Fitting a helical minibinder to an EthD domain

This site poses a problem of mixed chemistry: a binder has to cover aromatic and aliphatic side chains while accommodating the acidic groups and exposed backbone beside them. The target is an EthD domain-containing protein from Mycenaceae, and the binder has 94 residues. All structures and binding effects here are model predictions, so experiments might show otherwise.

Target sequence: MSHRTDRVRIVVLLKRKPTLSKEEFHKHWTETHGPLFSSLDVVKRNLLKYEQAHINDPVLQQIMQMIPGAPTADWDGMAIFEAESYAKVFEVFQSEEYSKVIIPDDEKFVDRANWQMLPFDLNTVVDK

Starting binder: SEERERRARRAVEELLRAMERADRTGSRREAVRVARRIQRGWRRSGRNERMGRMMQLWAFYQADLERLRRSGRDTPESRRAALREAIRLARKLV

Predicted structure:
């Protein structure tokens, strides 16, 4: 079995608001947004996992400088969701809780105009 | 506008009713036809928010059905459960 089918997985690619430093973005996401999001009843019911992938900005800069002329990678983070179904993920994003509590917080640190959502499936090839 | 929003509400309700009929009859053909029509209308309506949310729900429901098929869990019972969950969520959009 190559691709896992027991869950659905979605990643949301995030860019920071231009008015924030990268440090301010990562701090807000970790210390404010994460706990706020996880406090929602719909999140507790519907999500099996929520992970924040914080782009390692110093390492990314070194990688980009090593390849002159390479396309600029310009994402600040990835929010990774796992659930039993896409319907359960839909319910989270369409809930009143999300709209009233999370979207206003997003507006403080995320450039929502450049938000991208990618459903994906895992194929674990090496597992130590 | 009021006219655009009224048309959007009617379209979303039409799909919900087609889904409810699919639950009773076991056939999704009407719901599929209605969803296709709404998708075309959504583009013409300047991408009305209510219609867009319903189309997103429909797409996620279709993706859930496909995952059931791929995972070998595609049974009349699991298809019915997925449809009923989609109906529950669709009712919140009307």
């Amino acid at each position: 079995m190559s691709h896992r089918t027991d869950r659905v997985r979605i990643v949301v690619l995030l860019k920071r608001k231009p008015t924030l430093s990268k440090e301010e973005f990562h701090k807000h996401w970790t210390e404010t947004h994460g706990p706020l999001f996880s406090s929602l009843d719909v999140v507790k019911r519907n999500l099996l996992k929520y992970e924040q992938a914080h782009i390692n900005d110093p390492v990314l800069q070194q990688i980009m400088q090593m390849i002159p002329g390479a396309p600029t990678a310009d994402w600040d983070g990835m929010a990774i969701f796992e659930a039993e179904s896409y319907a359960k993920v839909f319910e989270v994003f369409q809930s009143e809780e999300y709209s009233k509590v999370i979207i206003p917080d997003d507006e403080k640190f995320v450039d929502r105009a450049n938000w991208q959502m990618l459903p994906f499936d895992l194929n674990t090839v090496v597992d130590k | 506008s009021e006219e655009r929003e009224r048309r959007a509400r009617r379209a979303v309700e039409e799909l919900l009713r087609a889904m409810e009929r699919a639950d009773r009859t076991g056939s999704r053909r009407e719901a599929v036809r209605v969803a296709r029509r709404i998708q075309r209308g959504w583009r013409r309506s300047g991408r009305n928010e209510r219609m867009g949310r319903m189309m997103q729900l429909w797409a996620f429901y279709q993706a859930d059905l496909e995952r059931l098929r791929r995972s070998g869990r595609d049974t009349p019972e699991s298809r019915r459960a997925a449809l009923r969950e989609a109906i529950r969520l669709a009712r919140k959009l009307v």

At the outset, the binder's third helix lays Phe60 against the target's Ile10, Tyr86 and Phe90, while its fourth helix faces the target's Ala87, Phe90 and Glu91. Each step makes swaps in the parent sequence, meaning the best binder so far.

Here's my read on step 1, Leu57 to Asn, Phe60 to Leu, Arg70 to Glu and Leu89 to Asp: probably a large loss in predicted affinity. The binder no longer takes up a reliable position. Its Leu57, Phe60 and Leu89 all covered the target's Phe90, and I suspect that shrinking one and making the others polar dismantles that hydrophobic cover.

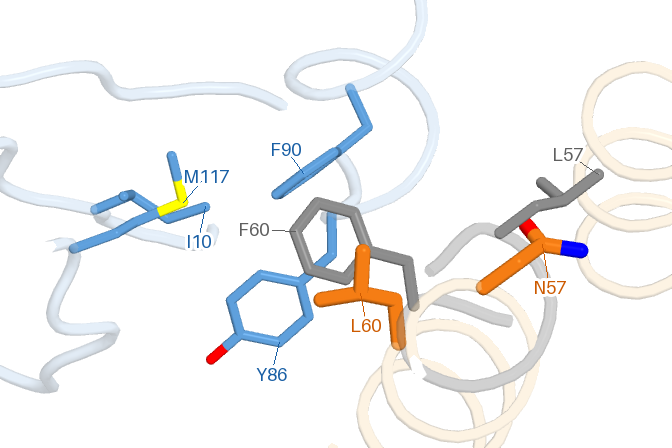
Binder swaps Phe60 to Leu and Leu57 to Asn, old side chains gray and new ones orange, with target Ile10, Tyr86 and Phe90 in blue. Each close-up shows one of several predicted models, with close polar atoms joined by dashes; only those that persist from model to model count as bonds in the text.

As for step 2, Phe60 to Trp, Arg67 to Val, Arg88 to Glu and Leu89 to Phe, the design is predicted to bind far worse. No convincing complex emerges. The larger rings may crowd the interface, and an acid at binder position 88 would turn a salt bridge with the target's Glu91 into repulsion.

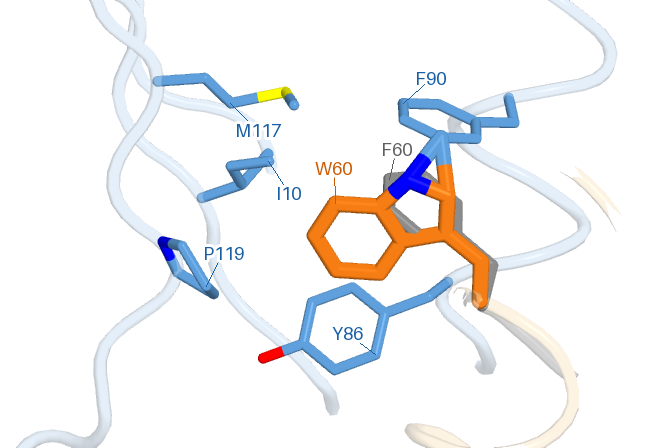
Binder Phe60 to Trp, with target Ile10, Tyr86, Phe90 and Met117.

Judged against the parent sequence, step 3, Leu57 to Phe, Arg67 to Asn, Ser71 to Leu and Leu93 to Met, confers greatly diminished predicted binding. The binder's Arg67 had hydrogen-bonded to the backbone of target Thr5 and Arg7 and paired with target Asp121. Asparagine lacks that reach and charge, but with the docking uncertain, I can't single it out.

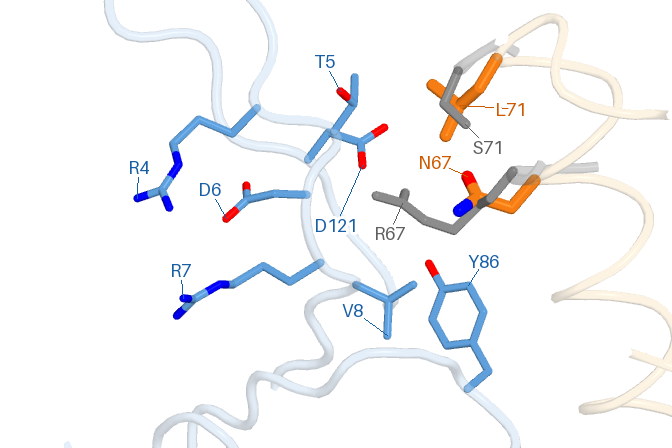
Binder Arg67 to Asn and Ser71 to Leu, with target Thr5, Arg7 and Asp121.

Step 4 tries Gln56 to Met and Ala63 to Gly, both in the third helix; modelled binding rises. Met56 gives up the glutamine's hydrogen bond to target Gln94 but stays against target Phe90, where a flexible thioether may be the better partner for a ring. Gly63 loses most of alanine's contact with target Tyr86. Both swaps enter the parent sequence.

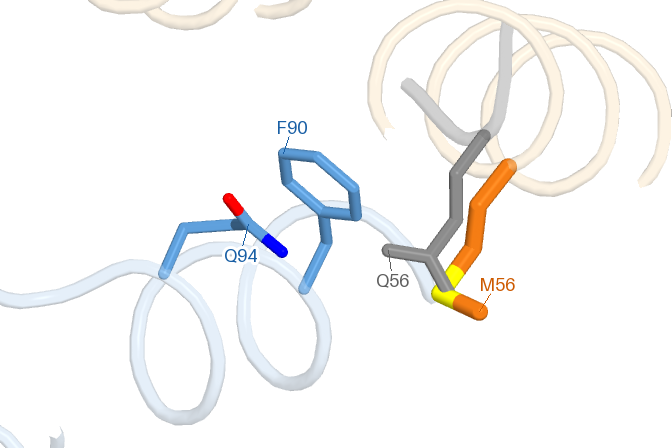
Binder Gln56 to Met, with target Phe90 and Gln94.

The predicted outcome for step 5, Arg67 to His, compared with this new parent, is a gain. Here the arginine had hydrogen-bonded to the backbone of target Thr5 and Glu84 while resting on Thr5 and Val8. Histidine drops those bonds and lies against the target's Thr5, Arg7 and Val8. A compact ring may fit this loop with less flexibility to lose, and less positive charge near the target's arginine. His67 is carried forward.

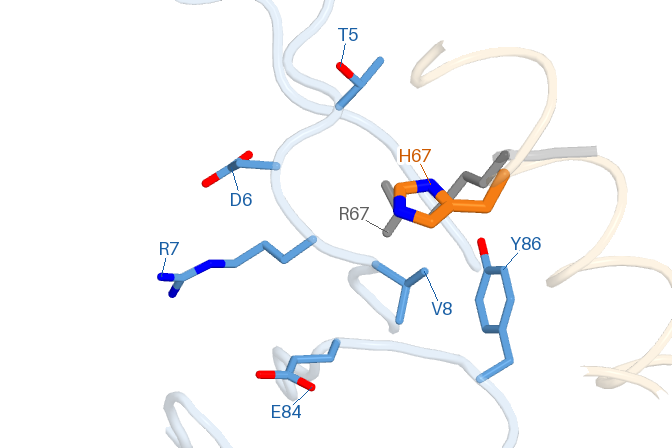
Binder Arg67 to His, with target Thr5, Arg7, Val8 and Glu84.

My read on step 6, Leu57 to Tyr, Arg70 to Val, Leu89 to Ile and Leu93 to Asp, is a large loss in expected affinity. Tyr57 and the Ile89 backbone gain hydrogen bonds to target Gln94, but binder Arg53 loses its contact there. Val70 also forfeits the arginine's contact with target Met1 and its salt bridge to Asp121. The new bonds apparently don't cover the cost.

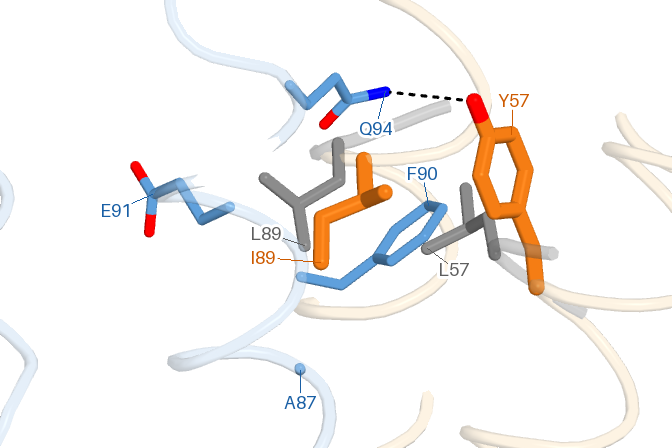
Binder Leu89 to Ile and Leu57 to Tyr, with target Ala87, Phe90 and Gln94.

As for step 7, Asp64 to Glu and Leu93 to Phe, computed binding ends up far worse. Phe93, at the fourth helix's end, spreads over the target's Phe90, Glu91, Gln94 and Ser95. But Asp64 had hydrogen-bonded to the backbone of target Tyr86 and Ala87, and Glu64 keeps only the Tyr86 bond, perhaps because it is too long. Binder Lys92 also loses its salt bridge to target Glu91. Either swap could be responsible.

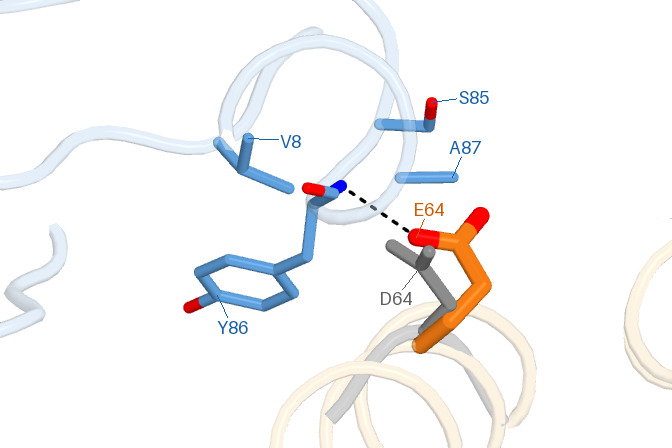
Binder Asp64 to Glu, with target Ser85, Tyr86 and Ala87.

Against the parent sequence, step 8, Leu57 to Glu, Phe60 to Leu, Arg88 to Lys and Leu89 to Met, gives much weaker predicted binding. The variant finds no dependable placement. The parent's Phe60 reaches target Ile10, Tyr86, Val89, Phe90 and Met117; leucine probably underfills that space, while Glu57 would bring a charge against its hydrophobic edge.

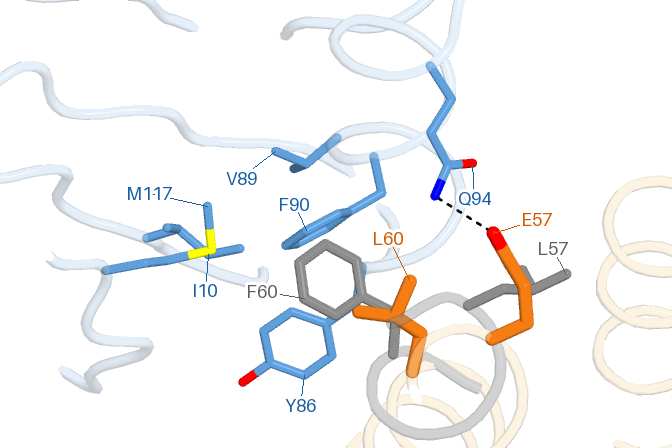
Binder Phe60 to Leu and Leu57 to Glu, with target Ile10, Tyr86 and Phe90.

Step 9 tries Leu57 to Lys, Phe60 to Ser, Gly63 to Ser and Arg70 to His; binding drops steeply, per the model. With these third-helix swaps, the binder's position becomes uncertain. Serine presumably leaves the phenylalanine's space empty, and His70 is unlikely to sustain the salt bridge to target Asp121.

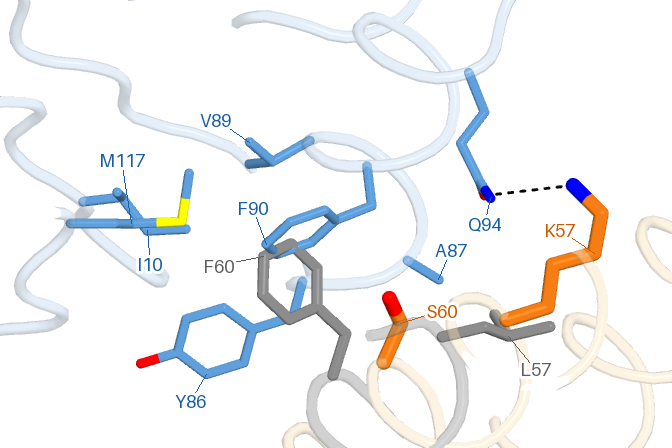
Binder Phe60 to Ser and Leu57 to Lys, with target Tyr86, Phe90 and Met117.

The predicted outcome for step 10, Gly63 back to Ala, is a wash. The methyl group restores packing against target Tyr86, and binder His67 and Arg73 gain hydrogen bonds to the target's Thr5 backbone, though His67 leaves target Arg7. That indifference suggests Met56 supplied the gain in step 4. The parent keeps Gly63.

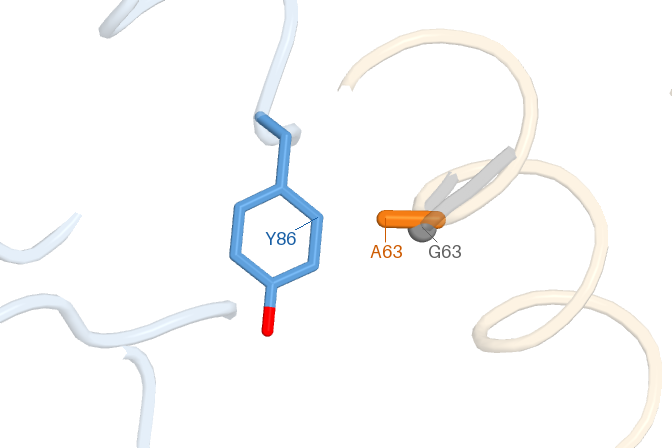
Binder Gly63 to Ala, with target Tyr86.

Here's my read on step 11, Met55 to Leu and Ala59 to Met: probably no real difference in predicted affinity. Neither third-helix position holds a consistent contact with the target, before or after. Elsewhere, binder His67 gains a bond to the target's Thr5 backbone and binder Leu93 settles against target Phe90, without evident benefit. The parent stands.

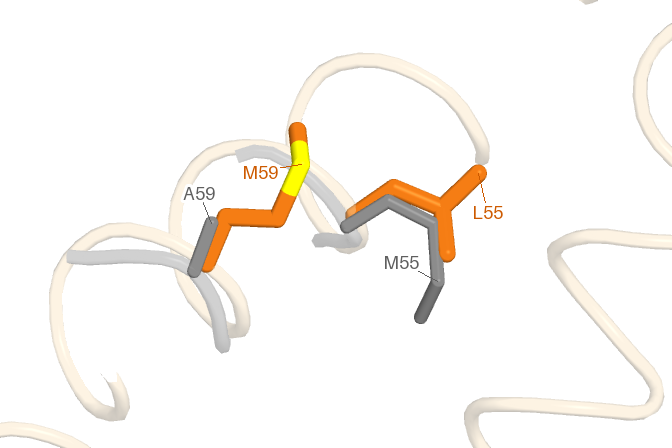
Binder Met55 to Leu and Ala59 to Met, with no target residue near enough to draw.

As for step 12, Ala59 to Met alone, the design is expected to bind about as well as before. Binder His67 again bonds to the target's Thr5 backbone, but the methionine finds no lasting partner, so its extra hydrophobic surface probably goes unused. It is not kept.

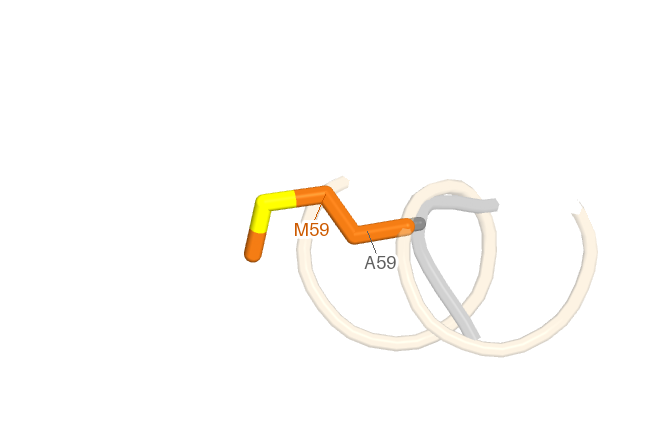
Binder Ala59 to Met, with no target residue within drawing range.

Judged against the parent sequence, step 13, Gly63 to Gln, His67 to Arg, Leu83 to Met and Leu89 to Thr, sharply diminishes modelled binding. There is no trustworthy complex to inspect. Arg67 undoes an earlier gain, Gln63 may crowd target Tyr86, and Thr89 would offer less hydrophobic surface to target Ala87 and Phe90. Binder Leu83 had no regular target contact.

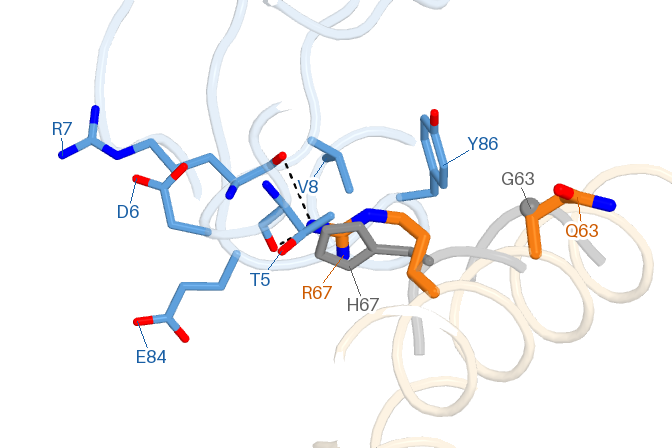
Binder His67 to Arg and Gly63 to Gln, with target Thr5, Arg7, Val8 and Tyr86.

Step 14 tries Leu57 to Met, Phe60 to Ile, Asp64 to Glu and Leu93 to Ser; predicted binding falls a long way. Several swaps look conservative, yet the binder has no well-defined seat. Branched isoleucine cannot mimic a flat ring against target Tyr86 and Phe90, and Glu64 may again disturb the backbone hydrogen bonds.

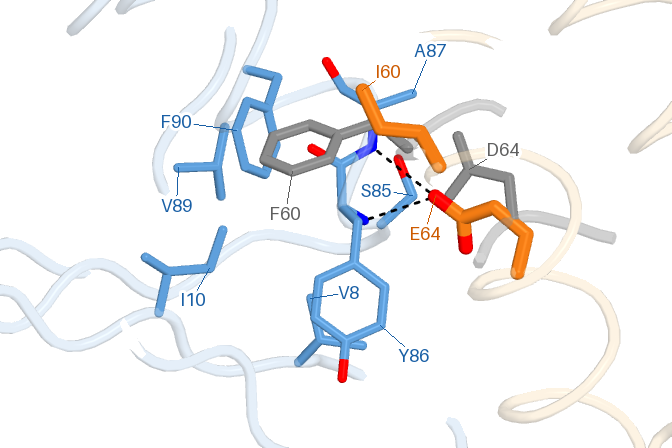
Binder Phe60 to Ile and Asp64 to Glu, with target Ile10, Tyr86, Ala87 and Phe90.

The computed outcome for step 15, His67 to Trp and Ser71 to Tyr, relative to the parent, is a loss. Trp67 still rests on the target's Thr5, Arg7 and Val8, and Tyr71, late in the third helix, packs against target Thr5 and Asp121, hydrogen-bonding to the latter. Binder Arg70 does leave target Met1, but the contacts don't readily explain the decline.

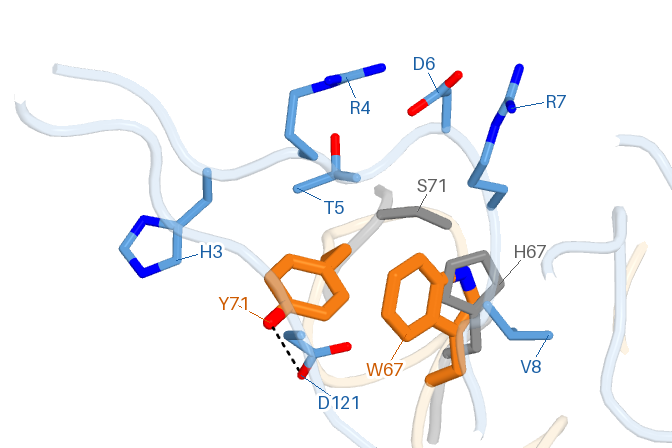
Binder His67 to Trp and Ser71 to Tyr, with target Thr5, Arg7, Val8 and Asp121.

My read on step 16, Arg40 to Ala, Met55 to Leu, Asp74 to Ser and Lys92 to Pro, is a gain in predicted affinity. Binder positions 40, 55 and 74, in the second helix, third helix and a loop, make no persistent target contact, and Pro92 gives up the lysine's salt bridge to target Glu91. The contacts therefore don't account for the gain. The binder's own conformation may matter, but no single swap can be credited. All four are kept.

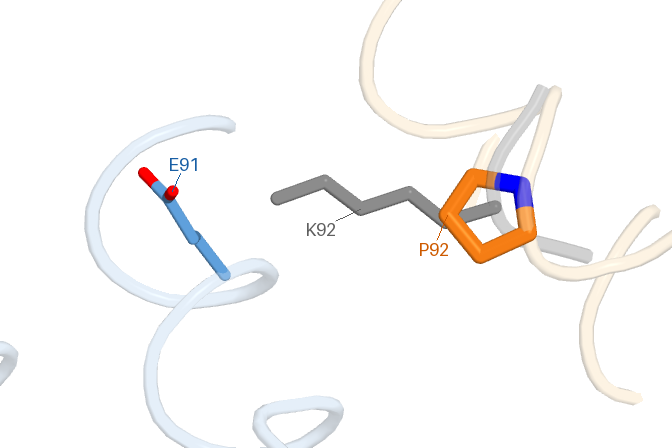
Binder Lys92 to Pro, with target Glu91.

As for step 17, Asp64 to Ser, His67 to Gly, Ser71 to Tyr and Leu89 to Pro, modelled binding ends up far worse than the updated parent's. No credible docking results. Ser64 probably can't reproduce aspartate's bonds to the target backbone, Gly67 has no side chain for the target's loop, and Pro89 may distort the fourth helix where it meets target Phe90.

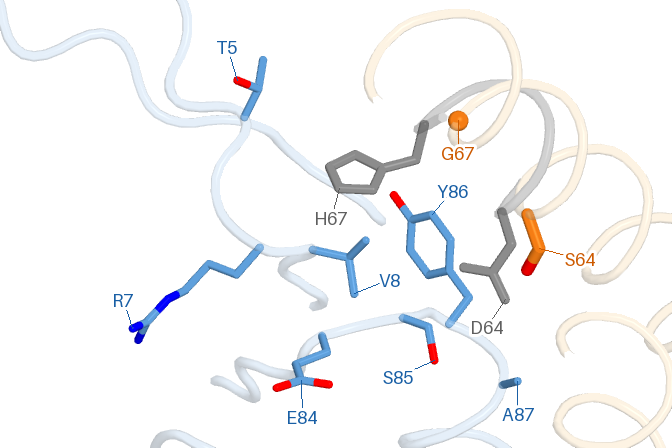
Binder Asp64 to Ser and His67 to Gly, laid onto the parent's pose, with target Thr5, Arg7, Tyr86 and Ala87.

Judged against the parent sequence, step 18, Met56 to Phe and Ser71 to Thr, confers much weaker predicted binding. Phe56 extends beyond target Phe90 to Phe93 and Met117, Thr71 stays on target Thr5, and binder His67 loses contact with target Arg7. Perhaps the rigid ring shifts the third helix, though the contacts hardly explain so large a drop. Neither swap is kept.

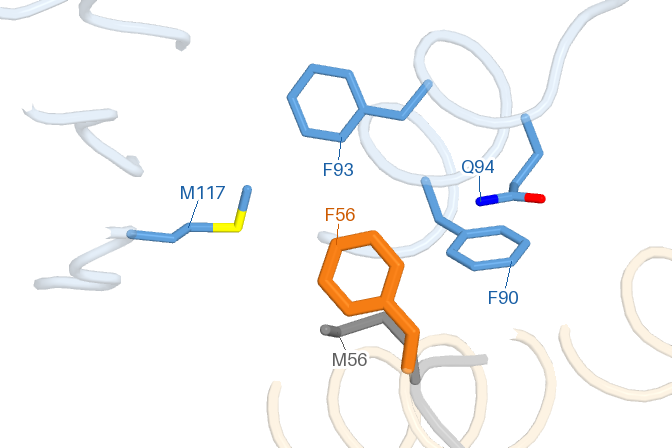
Binder Met56 to Phe, with target Phe90, Phe93 and Met117.

The best design overall comes from step 16 and is predicted to bind far better than the start, with a confidently modelled interface. It carries Arg40 to Ala, Met55 to Leu, Gln56 to Met, Ala63 to Gly, Arg67 to His, Asp74 to Ser and Lys92 to Pro.

Final binder: SEERERRARRAVEELLRAMERADRTGSRREAVRVARRIQAGWRRSGRNERMGRMLMLWAFYQGDLEHLRRSGRSTPESRRAALREAIRLARPLV

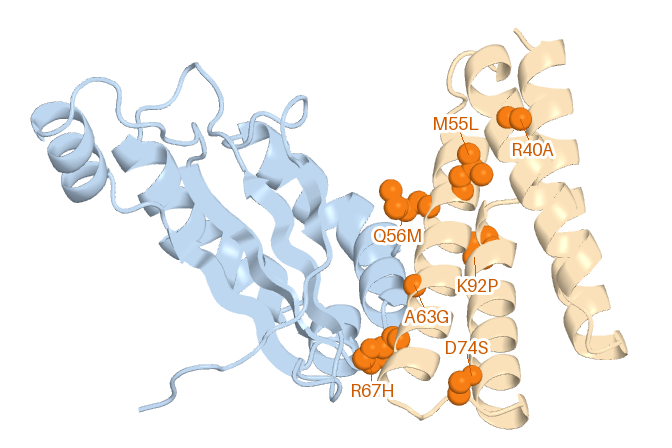
The final complex, target pale blue and binder pale orange, with side chains that differ from the start as orange spheres.

What the predictions favor is a closely fitted hydrophobic center: binder Phe60 against the target's Ile10, Tyr86, Phe90 and Met117, with the nonaromatic Met56, Leu57 and Leu89 of the binder gathered around target Phe90. Beside it they favor a short acid at binder position 64 for the backbone of target Tyr86 and Ala87, and a compact histidine at 67 for the target's N-terminal loop, the only gain isolated by a single swap. At the rim, binder Arg70 and Arg88 pair with target Asp121 and Glu91, respectively. Binder positions 55 and 59 have some latitude, and 63 accepts glycine or alanine.

The predictions argue against replacing the binder's Phe60 or Asp64, putting charged or polar groups at 57 or 89, and adding bulky aromatics at 56, 67, 71 or 93, even where these make new contacts. Those warnings all come from swaps made in combination, so they are firmer as a pattern than for any one position.